The target is a bacterial Xcc1710-like domain-containing protein: MLHQQSTPNVNTIRAIEPGRIKINDQFYDNSLLVTAEIIDNNWIVNKPEELTVEIIEELLNHQPEIIIIGSGLKHHFLDPMLTLTATQQGIGIEIMTTEAACHTYNILIGEDRDVLAALII

Our starting binder is a 118-residue nanobody: EVQLQESGGGLVQAGGSLRLSCAASGSISRYSAMGWYRQAPGKQREVVAVILKSGKLAYVDSVKGRFTISRDNAKNTVYLQMNSLKPEDTAVYYCNVYDEEKSGSAEWGKGTLVTVSS

In silico complex, binder last:
Amino acid sequence: MLHQQSTPNVNTIRAIEPGRIKINDQFYDNSLLVTAEIIDNNWIVNKPEELTVEIIEELLNHQPEIIIIGSGLKHHFLDPMLTLTATQQGIGIEIMTTEAACHTYNILIGEDRDVLAALII
Amino acid sequence: EVQLQESGGGLVQAGGSLRLSCAASGSISRYSAMGWYRQAPGKQREVVAVILKSGKLAYVDSVKGRFTISRDNAKNTVYLQMNSLKPEDTAVYYCNVYDEEKSGSAEWGKGTLVTVSS
């Protein structure tokens, strides 16, 4: 059981369940973007194979310090051409399972880092 | 499936220049990204330069300011101008495209060897 210590007024992932995640007091069952300030539940990416150059550029336009992509239940490799565009701008980008991404997001938010999580559910 | 053929490699002294060409068997204008990779002996292939369909460019830090990627869609060719070459640039150079239908690279060509002597 996780001991939650959250900063007031920041989005925090509270639970991870099959097919949905809880952010603050609400469950979401579709892919989404989350930052300390924003939840965008209109993200159209449902499978990691749908990640395109255009989608990565849209994530980069948020200009976070770090992008964490949650790939769903299975590991997925992000093409080096996509990652180079982020790292050249000084933006960290990593892909991991959505469960790992949720845990990583909470750690980084707790460290007051500027993180964007792009979570495929 | 597009086929890619790299050329322009060779032996060059440190500080010299080379221009690599990547000829594609079909249209490259539809691909969202095209890039150059290199593989030094005993190392993994790494991406060194990317040009996006939008025209936006990206480079790995070790070549930034020295290498320039460009493309000519009419000739279905991607270029890598390499200036101020260093011995650590020695590698087989490959080009590839990002094929969104496959979520990855096309089939690799044979590459072109660049050897930079000190």

We number each chain sequentially, without an antibody scheme. The site comprises the target's helical residues E49, V53, E57, N61, P80, M81, L82, L84, T85 and Q88, plus loop residues L51, T52, H76 and D79. The nanobody meets it with framework and CDR residues. Every structure and binding effect here comes from calculation, not experiment.

## Variant 1

We begin in CDR1 with M34->L, and computed binding goes down sharply. The methionine only grazes target M81, and the variant has no reliable pose. So faint a contact does not explain the drop.

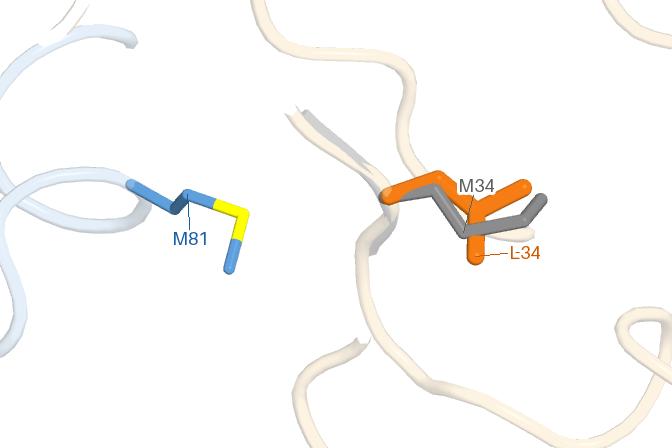
M34->L laid onto the earlier pose near target M81, with the old side chain gray, the new one orange and target residues blue. Here and below, any dashes link polar atoms that lie close in one sampled model; some don't hold up in repeat predictions, and the text doesn't count them.

## Variant 2

S32->A + S54->A + S105->W, one swap per CDR, is predicted to be strongly deleterious. In the baseline, S32 rests against target V53, S54 has no steady partner, and S105 brushes target D79. No convincing pose emerges, and we cannot single out a cause.

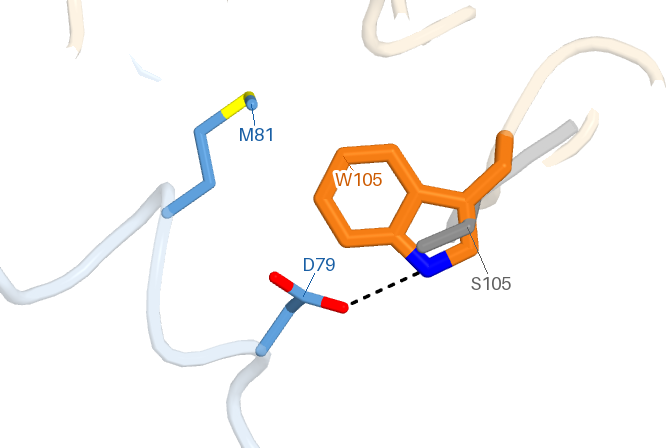
S105->W with target D79 and M81.

## Variant 3

S103->K in CDR3 is predicted to be neutral. The serine hydrogen-bonds to the backbone of target E49, whereas the lysine lies against that residue without forming a salt bridge. The hydrogen bond appears replaceable, and we keep the baseline.

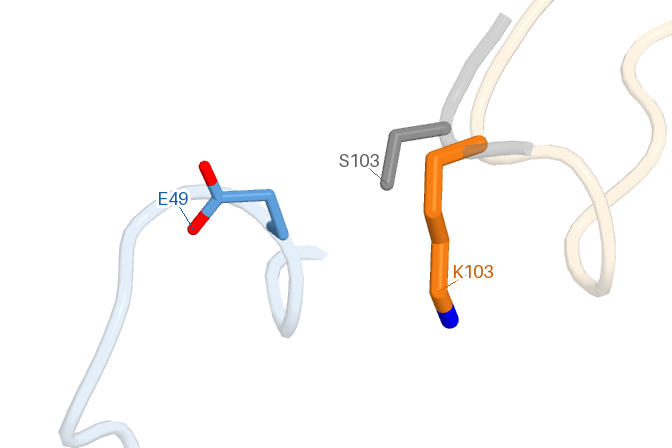
S103->K beside target E49.

## Variant 4

Staying in CDR3, E100->D + S103->G + A106->G is computed to be favorable and becomes the baseline. The shorter acid still sits against target T52, G103 gives up the hydrogen bond to target E49, and position 106 has no steady contact either way. Smaller residues may let the loop settle better, but the swaps share the credit.

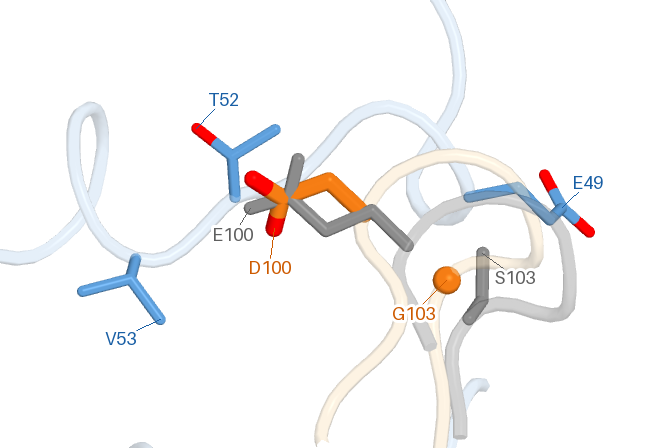
E100->D and S103->G with target E49, T52 and V53.

## Variant 5

With V50->W in CDR2, computed binding goes far down. The valine nestles against target M81, while the tryptophan variant finds no dependable pose. Both side chains are hydrophobic, so the likely problem is fitting a large ring here.

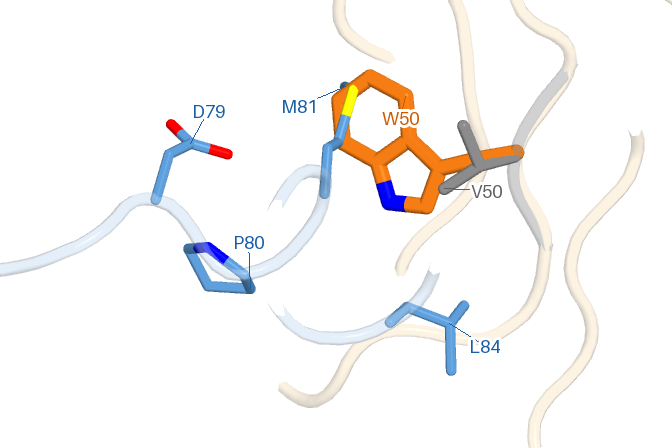
V50->W laid onto the earlier pose, with target D79, P80, M81 and L84.

## Variant 6

S32->F in CDR1 is far inferior by the score. Serine already touches target V53, and with phenylalanine the pose becomes uncertain. A nonpolar neighbor might seem to invite an aromatic ring, but there is probably too little room.

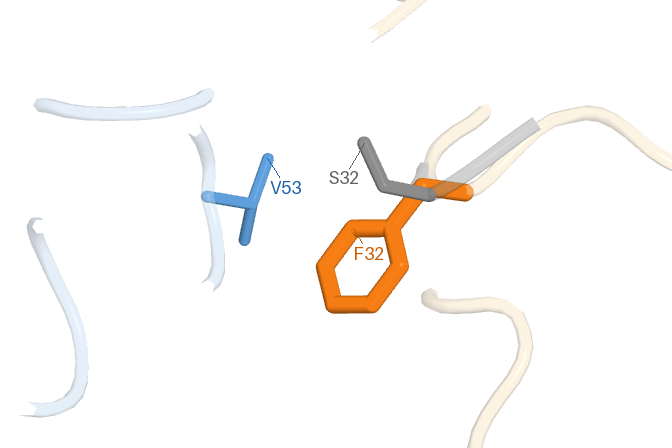
S32->F beside target V53.

## Variant 7

L57->N in CDR2 leaves computed binding about level, so the baseline stays. Leucine skims target Q88 in this baseline, and asparagine makes a backbone hydrogen bond to it, as leucine did at the start. Binder Y98 also picks up target M81. A backbone bond needs no particular side chain, which may explain the tolerance.

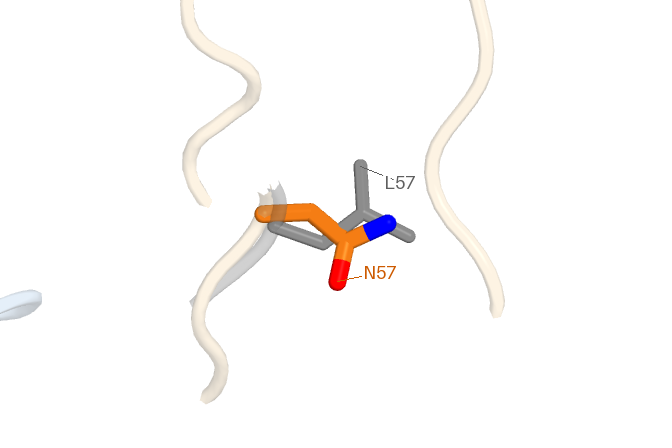
L57->N, with no target residue near enough to draw.

## Variant 8

S32->G is predicted to be beneficial, and we carry it forward. Removing the side chain weakens the contact with target V53, while binder Y98 gains one with target M81. That gain also appeared in the neutral variant 7, so it is a doubtful explanation. Given the phenylalanine result, relief of crowding is plausible, as is glycine's backbone freedom.

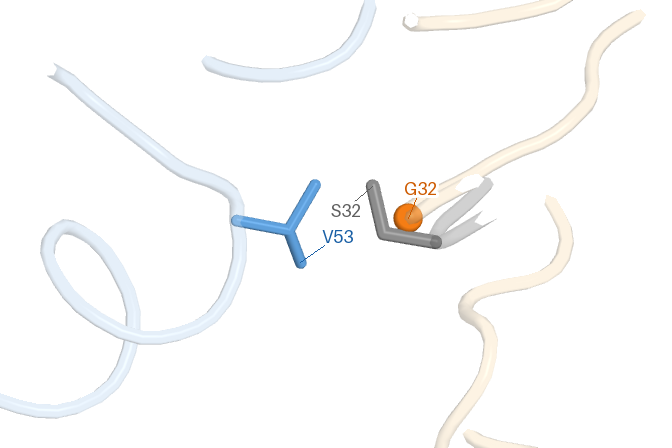
S32->G beside target V53.

## Variant 9

S54->D + A58->G + S105->G is computed to be highly unfavorable, with no trustworthy pose. In the baseline, S54 lightly touches target E57, A58 lies against target L84, T85 and Q88, and S105 skims target D79. Aspartate could repel target E57, and G58 loses a packing methyl group, but neither effect is isolated.

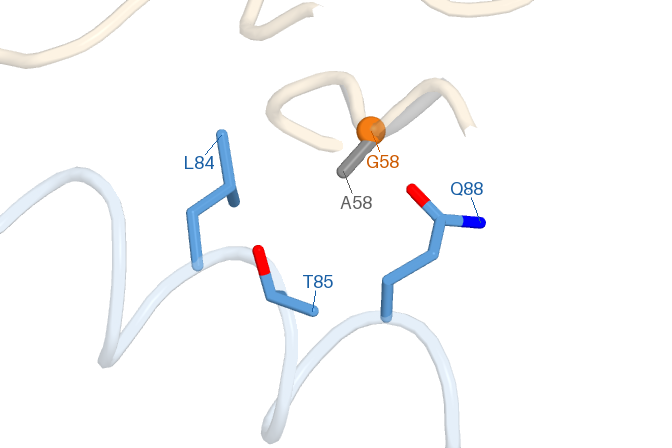
A58->G laid onto the earlier pose, with target L84, T85 and Q88.

## Variant 10

Computed binding goes down with G32->S + D100->E + G104->E. S32 regains target V53, and E100 preserves the aspartate's contact with target T52 and hydrogen bond to the target V53 backbone. In CDR3, G104 brushed target D79, but glutamate has no steady partner.

Elsewhere, binder Y37 gains a hydrogen bond to target D79 and binder V50 reaches target L84, while binder Y98 loses target V53. The new contacts evidently do not compensate for the other changes.

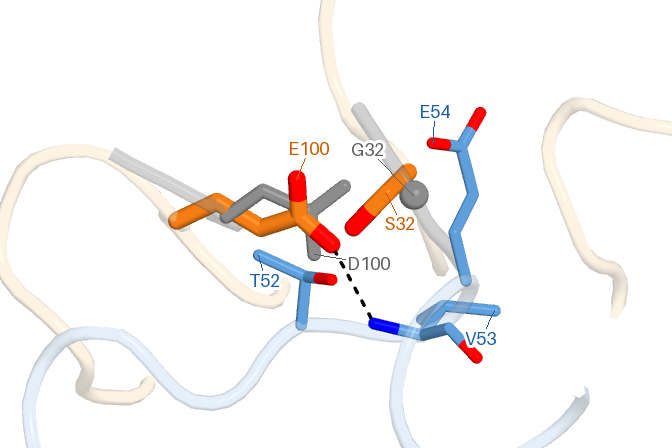
D100->E and G32->S with target T52, V53 and E54.

## Variant 11

In CDR2, V50->W + L52->K + Y59->H is predicted to be severely deleterious. The baseline has V50 against target M81, L52 against target V53, E57 and T85, and a backbone hydrogen bond from Y59 to target Q88. The variant has no credible pose. W50 had this effect alone, so we learn little about the other swaps.

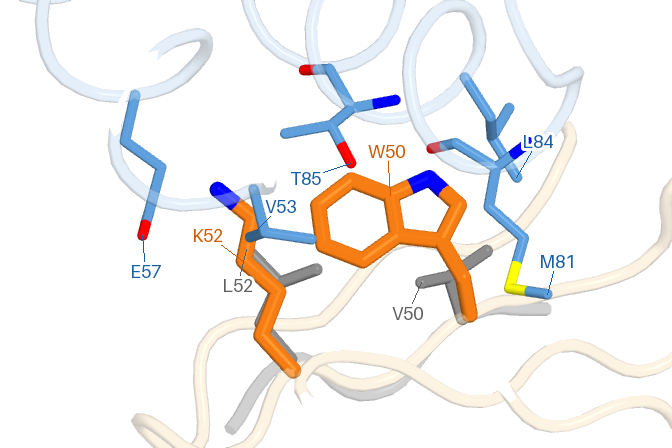
L52->K and V50->W laid onto the earlier pose, with target V53, E57, M81, L84 and T85.

## Variant 12

A58->L in CDR2 is inferior by the score. Leucine touches the same target residues as alanine: L84, T85 and Q88. Binder V50 gains target L84, but binder L52 loses target E57, and binder Y98 loses target V53 and M81. The extra bulk may push the nanobody away from contacts elsewhere.

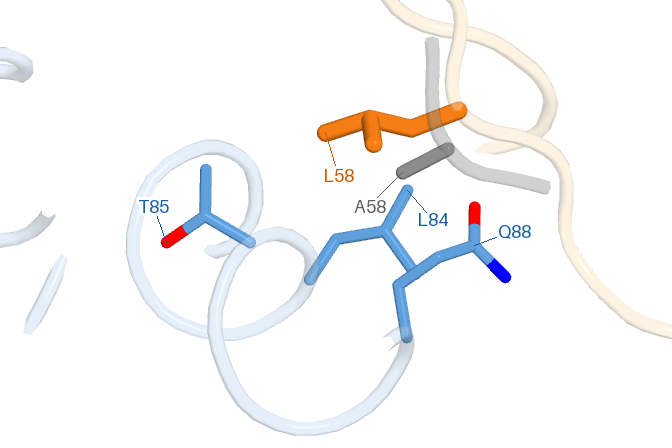
A58->L with target L84, T85 and Q88.

## Variant 13

We return to M34->L, and computed binding goes up, giving a new baseline. Either side chain only grazes target M81, and binder Y98 loses its contact with that residue, so the contacts do not explain the gain. This swap was strongly unfavorable in the starting sequence. Its effect apparently depends on the CDR1 and CDR3 changes made since.

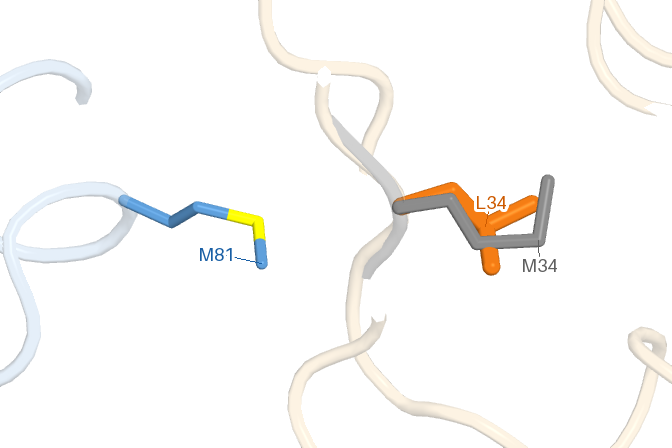
M34->L near target M81.

## Variant 14

G32->S + D100->E + G104->T is far inferior by the score. S32 again meets target V53, and E100 keeps target T52 but loses the hydrogen bond to the target V53 backbone. Where glycine barely reached target D79, T104 hydrogen-bonds to it through backbone and side chain.

Binder L52 and A58 gain target T85. However, binder Y37 loses target P80, binder Y98 loses target T52, and binder S54 loses its hydrogen bond to target E57. As in variant 10, bonding to target D79 does not rescue the combination.

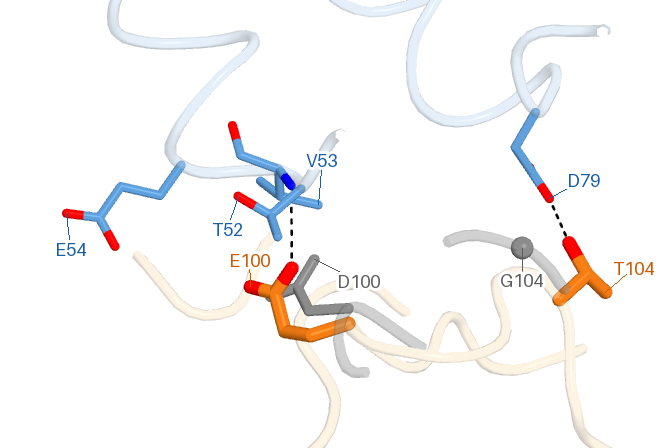
D100->E and G104->T with target T52, V53, E54 and D79.

## Variant 15

L34->D + V50->I + Y59->W sends computed binding steeply down. The pose shifts: D34 has no steady partner, I50 trades target M81 for target A100, and W59 merely brushes target I107 instead of bonding to target Q88. Binder S54, A58 and Y98 lose target E57, Q88 and T52, respectively. Position 34 usually faces a nanobody's core, where a charge could be disruptive, though that swap is not isolated.

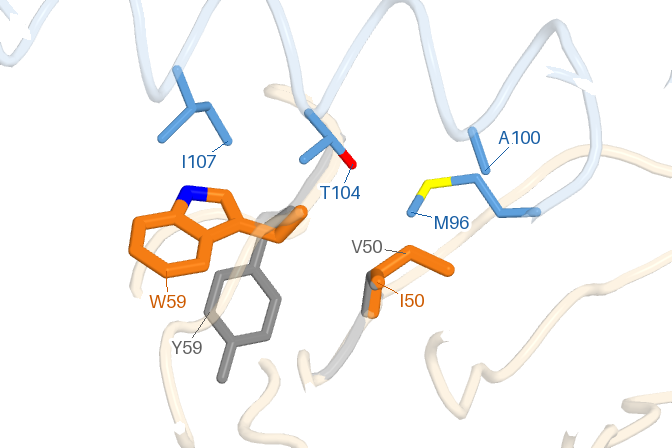
V50->I and Y59->W with target M96, A100, T104 and I107, the old binder laid onto the new pose.

## Variant 16

G35->S + L52->V + S54->N, spanning CDR1 and CDR2, is computed to be very unfavorable. The nanobody sits differently. Position 35 moves from grazing target M81 to touching target P80, V52 exchanges target V53 and E57 for M81, and N54 loses serine's hydrogen bond to target E57. Losing both contacts with that glutamate may matter, but the changed pose obscures individual effects.

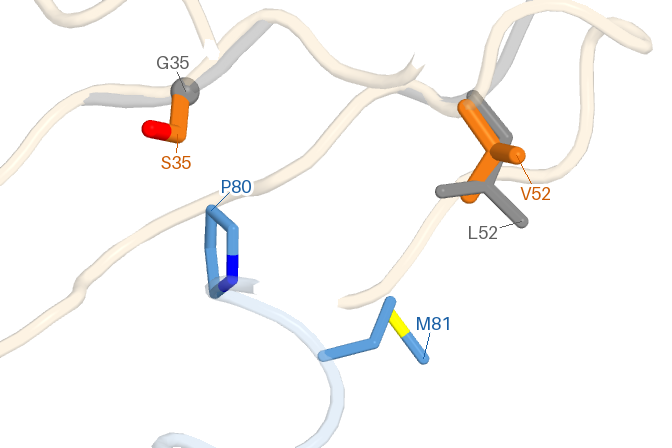
L52->V and G35->S with target P80 and M81, the old binder laid onto the new pose.

## The resulting design

The best design is variant 13, carrying S32->G + M34->L + E100->D + S103->G + A106->G: EVQLQESGGGLVQAGGSLRLSCAASGSISRYGALGWYRQAPGKQREVVAVILKSGKLAYVDSVKGRFTISRDNAKNTVYLQMNSLKPEDTAVYYCNVYDDEKGGSGEWGKGTLVTVSS

Its predicted binding is far better than the start's, and its interface is modelled with confidence.

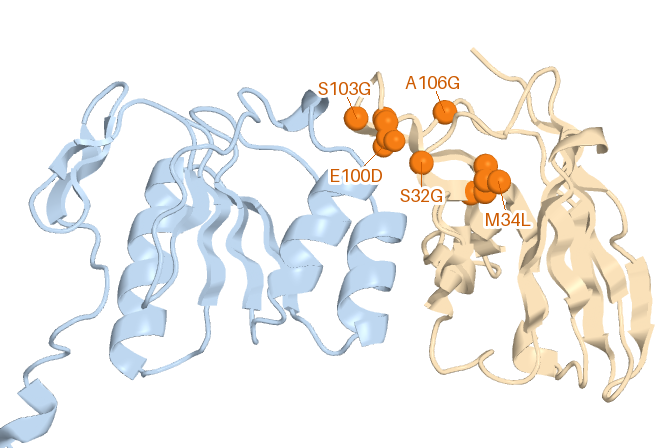
The final complex, with the target pale blue, the binder pale orange and side chains that differ from the start as orange spheres.

## What this target wants

The predictions favor hydrophobic cover for target P80, M81 and L84, supplied by framework Y37 and V47 with compact CDR2 residues V50 and A58. Binder L52 spans target V53 and E57, and that glutamate takes a hydrogen bond from binder S54 and a salt bridge from binder K56. Binder Y59 holds target Q88 through a backbone hydrogen bond.

In CDR3, the aromatic Y98 contacts target T52, V53, D79 and L82 and hydrogen-bonds to the target L51 backbone. The short acid D100 meets target T52 and bonds to the target V53 backbone.

The predictions also favor glycine at binder position 32, the grouped D100, G103 and G106, and leucine at 34 in that background. They argue against large side chains at binder positions 32, 50 and 58, and against gaining new contacts at the expense of established ones.